Student: The target is a bacterial DUF7336 domain-containing protein: MKYVYLLQHSYEYEYKGEIFDEIKIIGVFATKENAEKVIDKYNSLPGFKDHPLECFHIDKFEVDNISSWDEGFLKWEDAY

The starting nanobody, numbered sequentially, is: EVQLVESGGGLVQAGGSLRLSCVASGITIIYSEGAWYRQPPGNERDWVATIRALRPTYADSVKGRFTVSRDNAKNTLYLQMNSLEPEDTATYYCWDSLDDIWGQGTLVTVSS

Predicted structure:
Amino acid sequence: MKYVYLLQHSYEYEYKGEIFDEIKIIGVFATKENAEKVIDKYNSLPGFKDHPLECFHIDKFEVDNISSWDEGFLKWEDAY
Amino acid sequence: EVQLVESGGGLVQAGGSLRLSCVASGITIIYSEGAWYRQPPGNERDWVATIRALRPTYADSVKGRFTVSRDNAKNTLYLQMNSLEPEDTATYYCWDSLDDIWGQGTLVTVSS
Repeated sequence: MKYVYLLQHSYEYEYKGEIFDEIKIIGVFATKENAEKVIDKYNSLPGFKDHPLECFHIDKFEVDNISSWDEGFLKWEDAY
Repeated sequence: EVQLVESGGGLVQAGGSLRLSCVASGITIIYSEGAWYRQPPGNERDWVATIRALRPTYADSVKGRFTVSRDNAKNTLYLQMNSLEPEDTATYYCWDSLDDIWGQGTLVTVSS
């Protein structure tokens, strides 16, 4: 089984009364440890340093594996 | 050396509250998706709540009653359970997505 680790940074912000997401993909890594090493460097950079460490998150994916949506999806109007 | 340890389970009357803790050792959990699952007696393990970054999500059966959170300084995942019902009786497990490990479980029994 081969896995990769996706490192992202995300947070919500409010603009004119509405909630938006700011999402950045930082990189894809072969190991969790390699992704974690990058966080300290990025947390020192402008923008990143102004947000909680929890805004960094790592997701694990199995290479060549279908992990979801294997029955399709419903439109918003059809979910009821 | 790497483990998750749940605590805070026990016997509680319907309508009561409990707070479960899951302490991680040998790994850092603040960057991973963390989750709570429960296994009612004689049944399969069911998803309860997930926290990823600062965003929690909940199963419909617990929404509004349960709150998942974590304390990064303590490397700990929490589940605050309010308005408990007998149907909430189960062994509760925490799970860390990046290392794909489970805790031992903590038993919650809700009496009517």

Tutor: Every structure and outcome here is computed, and none has been checked by experiment.

Student: What does Leu54Phe do in the nanobody's CDR2?

Tutor: It is computed to be about neutral, so the starting design remains the reference. Leucine rests against the target's Glu54, and the larger ring also reaches Pro52 and Cys55, with no apparent benefit.

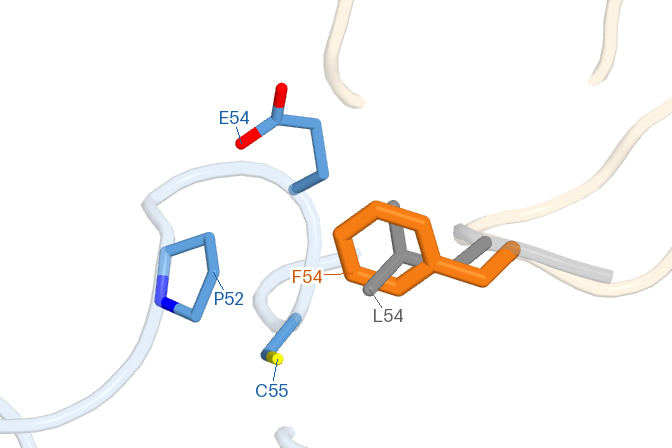
Leu54Phe beside target Pro52, Glu54 and Cys55, with the old side chain gray, the new one orange and target residues blue. The close-ups each come from a single predicted structure, whose polar contacts are dashed; only those that persist from model to model count as bonds in the text.

Student: What about Tyr31Asn in CDR1?

Tutor: Little change is expected, and the reference stands. Tyrosine packs against target Ile39, Leu53, Phe56 and Ile58. Asparagine still touches Ile39 and Phe56, and hydrogen-bonds to the backbone of Leu53 and Phe56, which may offset the lost packing. Both keep a backbone-to-backbone hydrogen bond with Ile58.

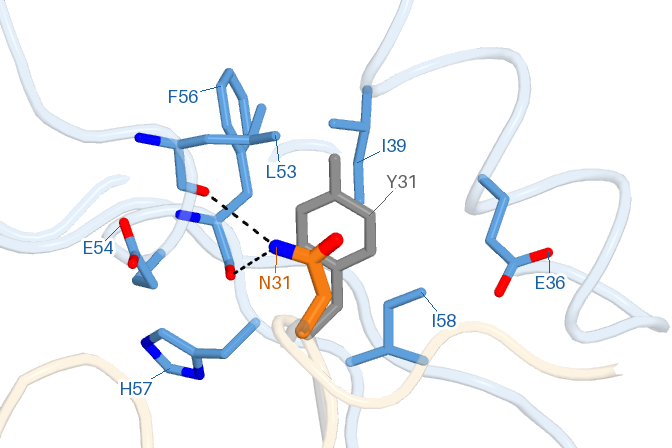
Tyr31Asn among target Ile39, Leu53, Phe56 and Ile58.

Student: And Tyr31Val+Arg52Glu+Arg55His+Asp99Glu?

Tutor: That is expected to hurt badly, and the mutant has no reliable placement. In the reference, Arg52 forms a salt bridge with target Asp59, Arg55 with Glu12 and Asp21, and CDR3's Asp99 with Lys32. Removing both arginines and putting an acid near Asp59 plausibly suits this acidic surface poorly, though no single mutation can be blamed.

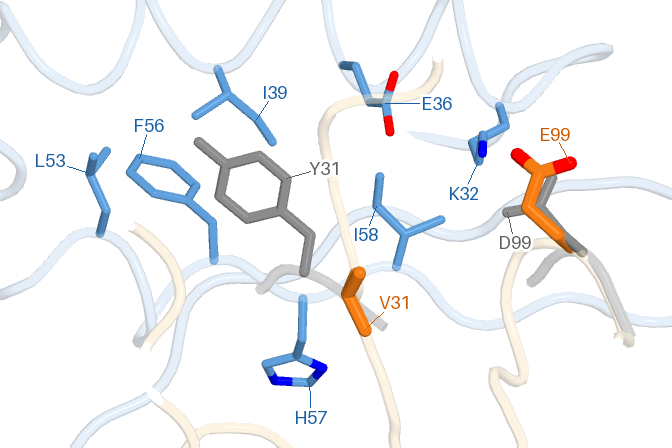
Tyr31Val and Asp99Glu overlaid on the reference pose, near target Lys32, Ile39, Phe56 and Ile58.

Student: How does Thr28Met+Arg52Pro+Leu54Met+Leu98Val fare?

Tutor: It is computed to be unfavorable, with an uncertain binding geometry. Thr28 only grazes target Glu36, but CDR3's Leu98 nestles among target Tyr5, Lys32, Ile58, Asp59 and Lys60. The shorter valine may underfill that site, and proline cannot supply Arg52's hydrogen bond to target His57. Any of the four could contribute.

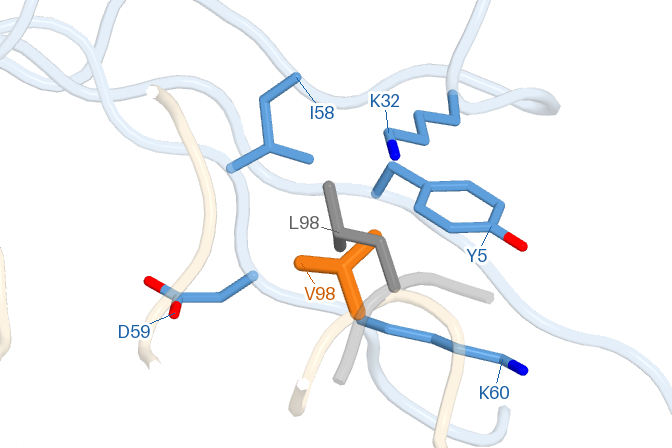
Leu98Val against target Tyr5, Lys32, Ile58, Asp59 and Lys60.

Student: What happens with Arg52Gln+Arg55Lys?

Tutor: This pair is expected to help, and it becomes the reference. Gln52 still lies against target His57, though without arginine's hydrogen bond to it, and replaces the Asp59 salt bridge with a hydrogen bond. Lys55 merely brushes target Glu12, where arginine paired with Glu12 and Asp21. These contacts don't explain the gain, but they suggest neither arginine is essential.

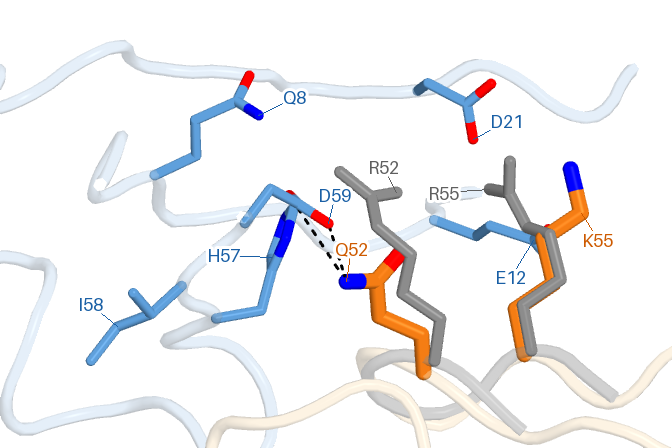
Arg52Gln and Arg55Lys near target Glu12, Asp21, His57 and Asp59.

Student: What of Ala53Val+Leu54Val?

Tutor: It is computed to be strongly unfavorable, and no dependable complex emerges. In the reference, Ala53 sits against target His57, and Leu54 against Pro52 and Glu54. Valine branches close to the backbone, so it might crowd the first site or fall short at the second.

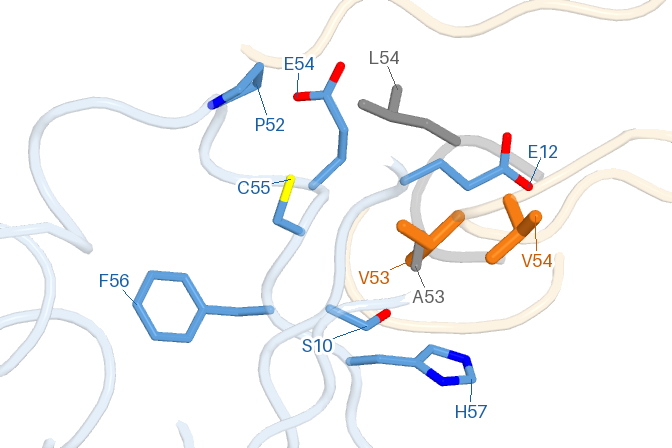
Ala53Val and Leu54Val near target Pro52, Glu54, Cys55 and His57.

Student: And Leu54Phe+Lys55Leu?

Tutor: Expect it to hurt considerably. Phe54 touches target Cys55 instead of Pro52 and Glu54, while Leu55, like the lysine, just skims Glu12. The nanobody's Ala53 leaves target His57, and its Ile30 picks up Leu53. Phenylalanine was tolerated in the starting design, so losing a positive charge near the target's acids is a reasonable suspect, although the background differs too.

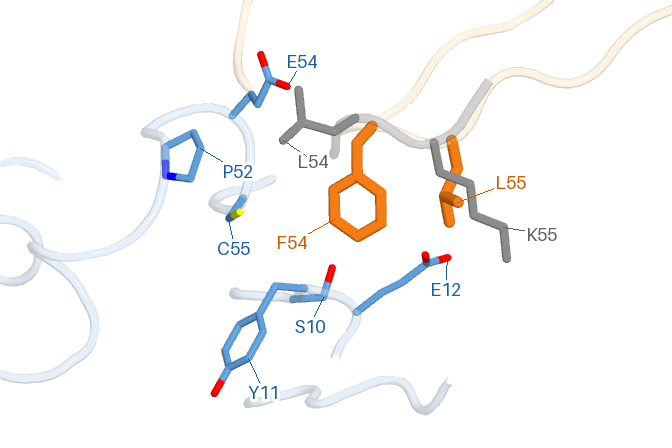
Leu54Phe and Lys55Leu near target Glu12, Pro52, Glu54 and Cys55.

Student: What does Ile30Leu+Tyr31Ile give?

Tutor: A strongly unfavorable prediction, with no trustworthy pose. Ile30 has only marginal contact with target Phe56, whereas Tyr31 covers the hydrophobic patch around it. Since asparagine was tolerated at 31, greasiness alone seems not to be the requirement. Isoleucine's branched shape may fit poorly, but Leu30 could also matter.

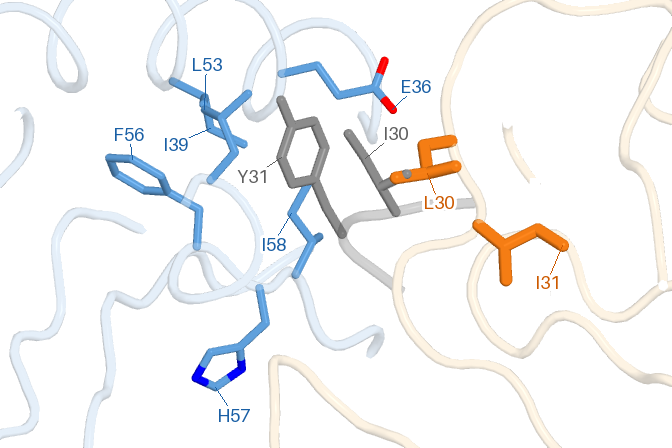
Ile30Leu and Tyr31Ile overlaid on the reference pose, beside target Ile39, Leu53, Phe56 and Ile58.

Student: How about Leu54Tyr alone?

Tutor: It is expected to hurt. Tyrosine keeps leucine's contacts with target Pro52 and Glu54, adds Cys55 and hydrogen-bonds to Glu54, while the nanobody's Ile30 gains target Leu53 and Glu54. However, framework Asn72 loses both its packing and its hydrogen bond with that glutamate. The new bond may come at the expense of a better one.

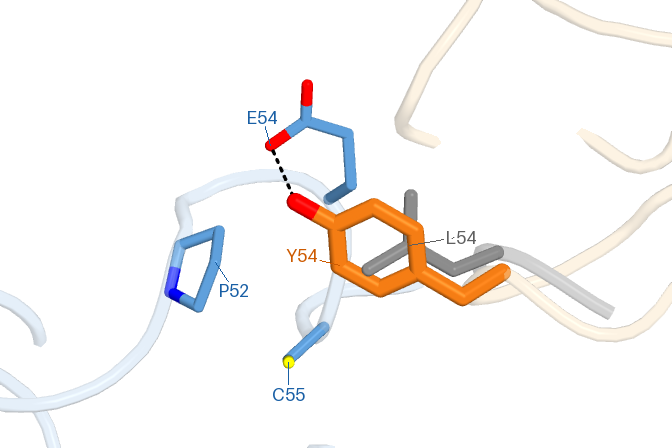
Leu54Tyr beside target Pro52, Glu54 and Cys55.

Student: And Tyr31Glu+Ser32Thr+Leu54Phe+Leu98Ile?

Tutor: The combination is computed to be highly unfavorable and cannot be placed with confidence. Ser32 scarcely meets target Ile58, but Tyr31 and Leu98 both pack against it. Glutamate would bring a charge onto the hydrophobic patch, near target Glu36, which is one possible cause among several.

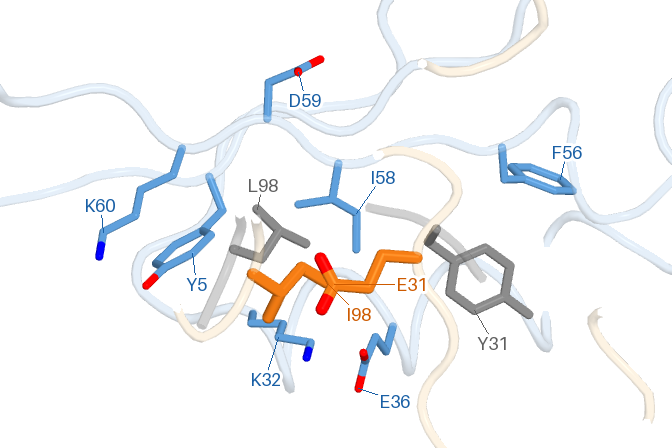
Tyr31Glu and Leu98Ile overlaid on the reference pose, near target Tyr5, Glu36, Phe56 and Ile58.

Student: What does Gly34Met do in CDR1?

Tutor: It is computed to be favorable and is carried forward into the reference. Neither glycine nor methionine makes lasting contact with the target. Elsewhere, the nanobody's Gln52 gains a hydrogen bond to target His57, while Ala53 loses its contact there. The effect is presumably indirect, perhaps through internal packing that supports the loops.

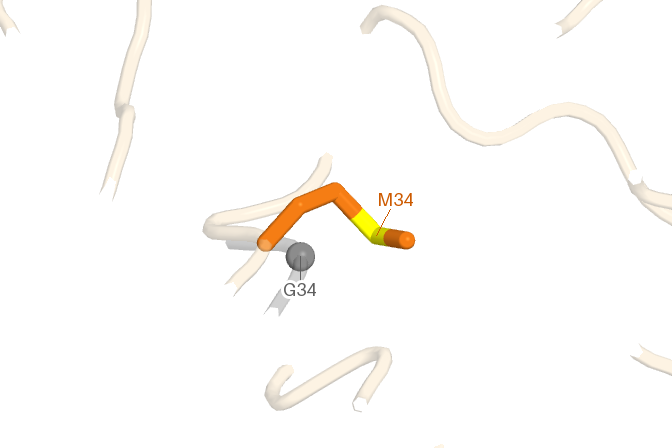
Gly34Met, with no target residue close enough to be drawn.

Student: What about Gln52Arg+Leu54Tyr+Leu98Ile+Asp99Arg?

Tutor: It is expected to hurt severely, leaving the pose unresolved. Arg99 would face target Lys32 with a like charge where aspartate formed a salt bridge. The mutant also replaces Gln52, which hydrogen-bonds to target His57 and Asp59, reshapes Leu98, and includes the tyrosine that was unfavorable alone. Their shares can't be separated.

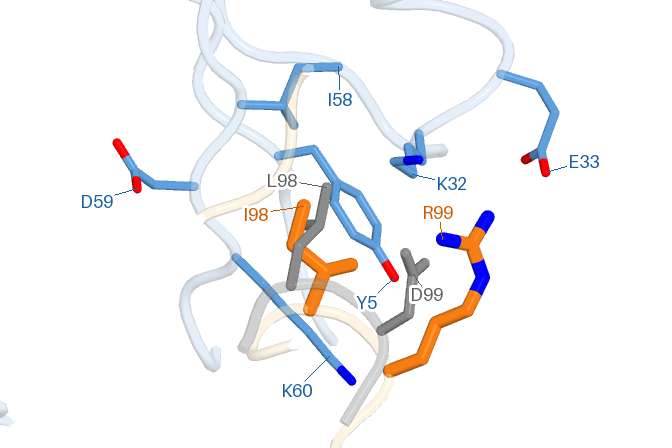
Leu98Ile and Asp99Arg near target Tyr5, Lys32, Ile58 and Asp59.

Student: And Ile30Val+Tyr31Gly+Leu54Val+Leu98Ile?

Tutor: This is computed to be very unfavorable, with no convincing docked arrangement. All four original side chains pack against the target, including Ile30, now on Leu53. Three shrink, with Tyr31 losing its side chain altogether, and the fourth changes its branching. Together they probably remove too much fitted surface.

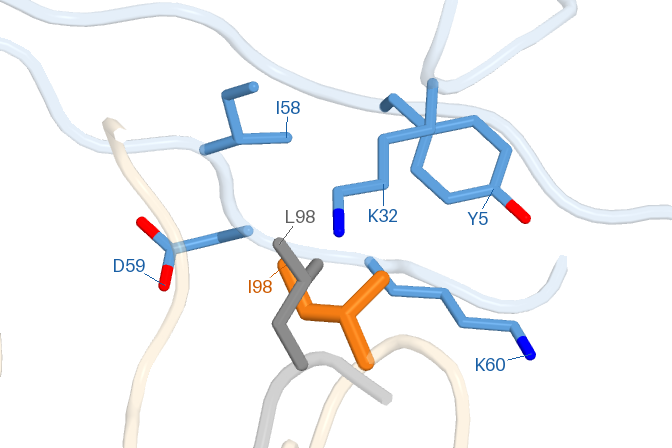
Leu98Ile among target Tyr5, Lys32, Ile58, Asp59 and Lys60.

Student: What comes of Ile27Val in CDR1?

Tutor: The computed effect is essentially neutral, so the reference keeps isoleucine. That residue has no consistent target contact, and valine only grazes target Lys32, as befits a position at the rim.

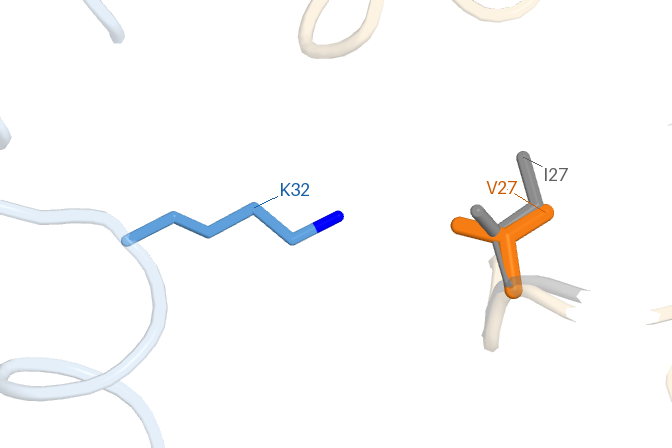
Ile27Val near target Lys32.

Student: How does Tyr31Val+Asp99Gly do?

Tutor: It is expected to hurt greatly, and its placement is unreliable. Valine offers less surface than tyrosine to target Ile39, Leu53, Phe56 and Ile58, and lacks asparagine's side-chain hydrogen bonding. Glycine cannot form the salt bridge to target Lys32. Either loss, or both, could be responsible.

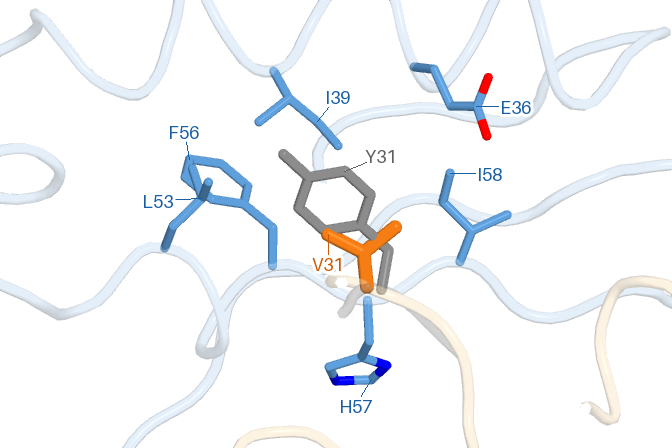
Tyr31Val facing target Ile39, Leu53, Phe56 and Ile58.

Student: And Thr28Lys+Glu33Lys+Leu54Arg+Ser97Gly?

Tutor: This mutant is computed to be favorable and becomes the reference. Arg54 keeps leucine's packing on target Pro52 and Glu54 and adds a salt bridge to Glu54. Glu33 sat near the like-charged target Asp59, which Lys33 now lightly touches. Lys28 gives up threonine's faint contact with target Glu36, and position 97 has no steady contact before or after. The nanobody's Ile30 also gains target Glu54, and Tyr31 gains Glu36. Better charge matching is a plausible reason, but no mutation is isolated.

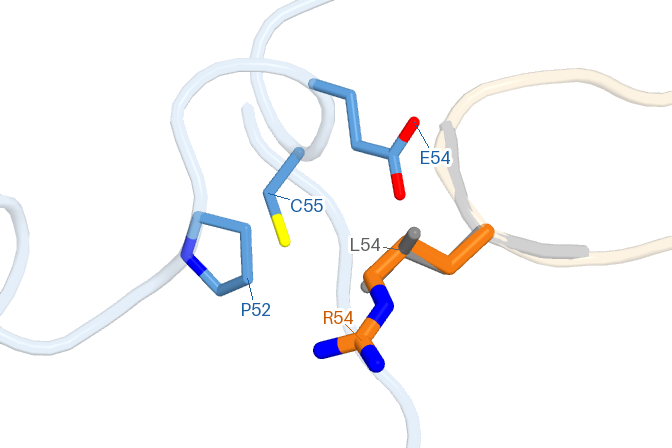
Leu54Arg beside target Pro52, Glu54 and Cys55.

Student: Which design is best overall?

Tutor: That last one, with a confidently modelled interface predicted to be far better than the start's. It carries Thr28Lys+Glu33Lys+Gly34Met+Arg52Gln+Leu54Arg+Arg55Lys+Ser97Gly.

Its sequence is: EVQLVESGGGLVQAGGSLRLSCVASGIKIIYSKMAWYRQPPGNERDWVATIQARKPTYADSVKGRFTVSRDNAKNTLYLQMNSLEPEDTATYYCWDGLDDIWGQGTLVTVSS

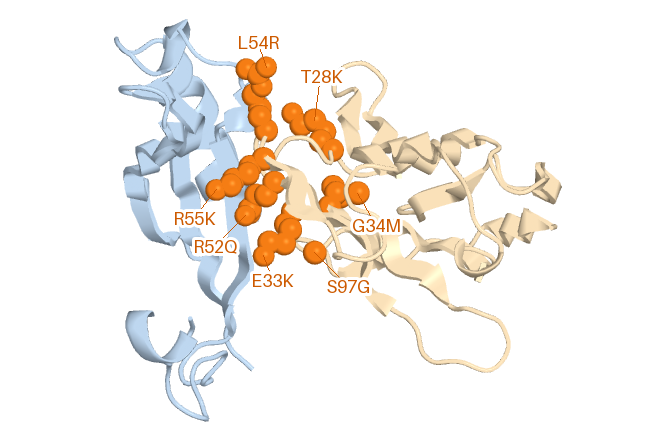
The final complex, with the target pale blue, the nanobody pale orange and side chains that differ from the start as orange spheres.

Student: So what does this target want from a binder?

Tutor: The predictions favor keeping two packing anchors. Tyr31 covers target Ile39, Phe56 and Ile58 and bonds backbone to backbone with Ile58; asparagine was the only substitute seen to be tolerated. Leu98 fits against target Tyr5, Lys32, Ile58 and Asp59.

Around them, the predictions favor polar residues matched to their partners: Gln52 hydrogen-bonding to target His57 and Asp59, Asn72 to Glu54, and Asp99 pairing with Lys32. Positive side chains suit the target's acids, with Arg54 at Glu54, Lys33 near Asp59, and Lys55, in the final model, bridging to Glu12 and Asp21. Met34 is favored without steady target contact.

They disfavor tyrosine at 54. With less certainty, because these came only in combinations, they also argue against valine, isoleucine, glycine or glutamate at 31, valine at 53 or 54, replacing Leu98 or Asp99, and losing the positive charge at 55.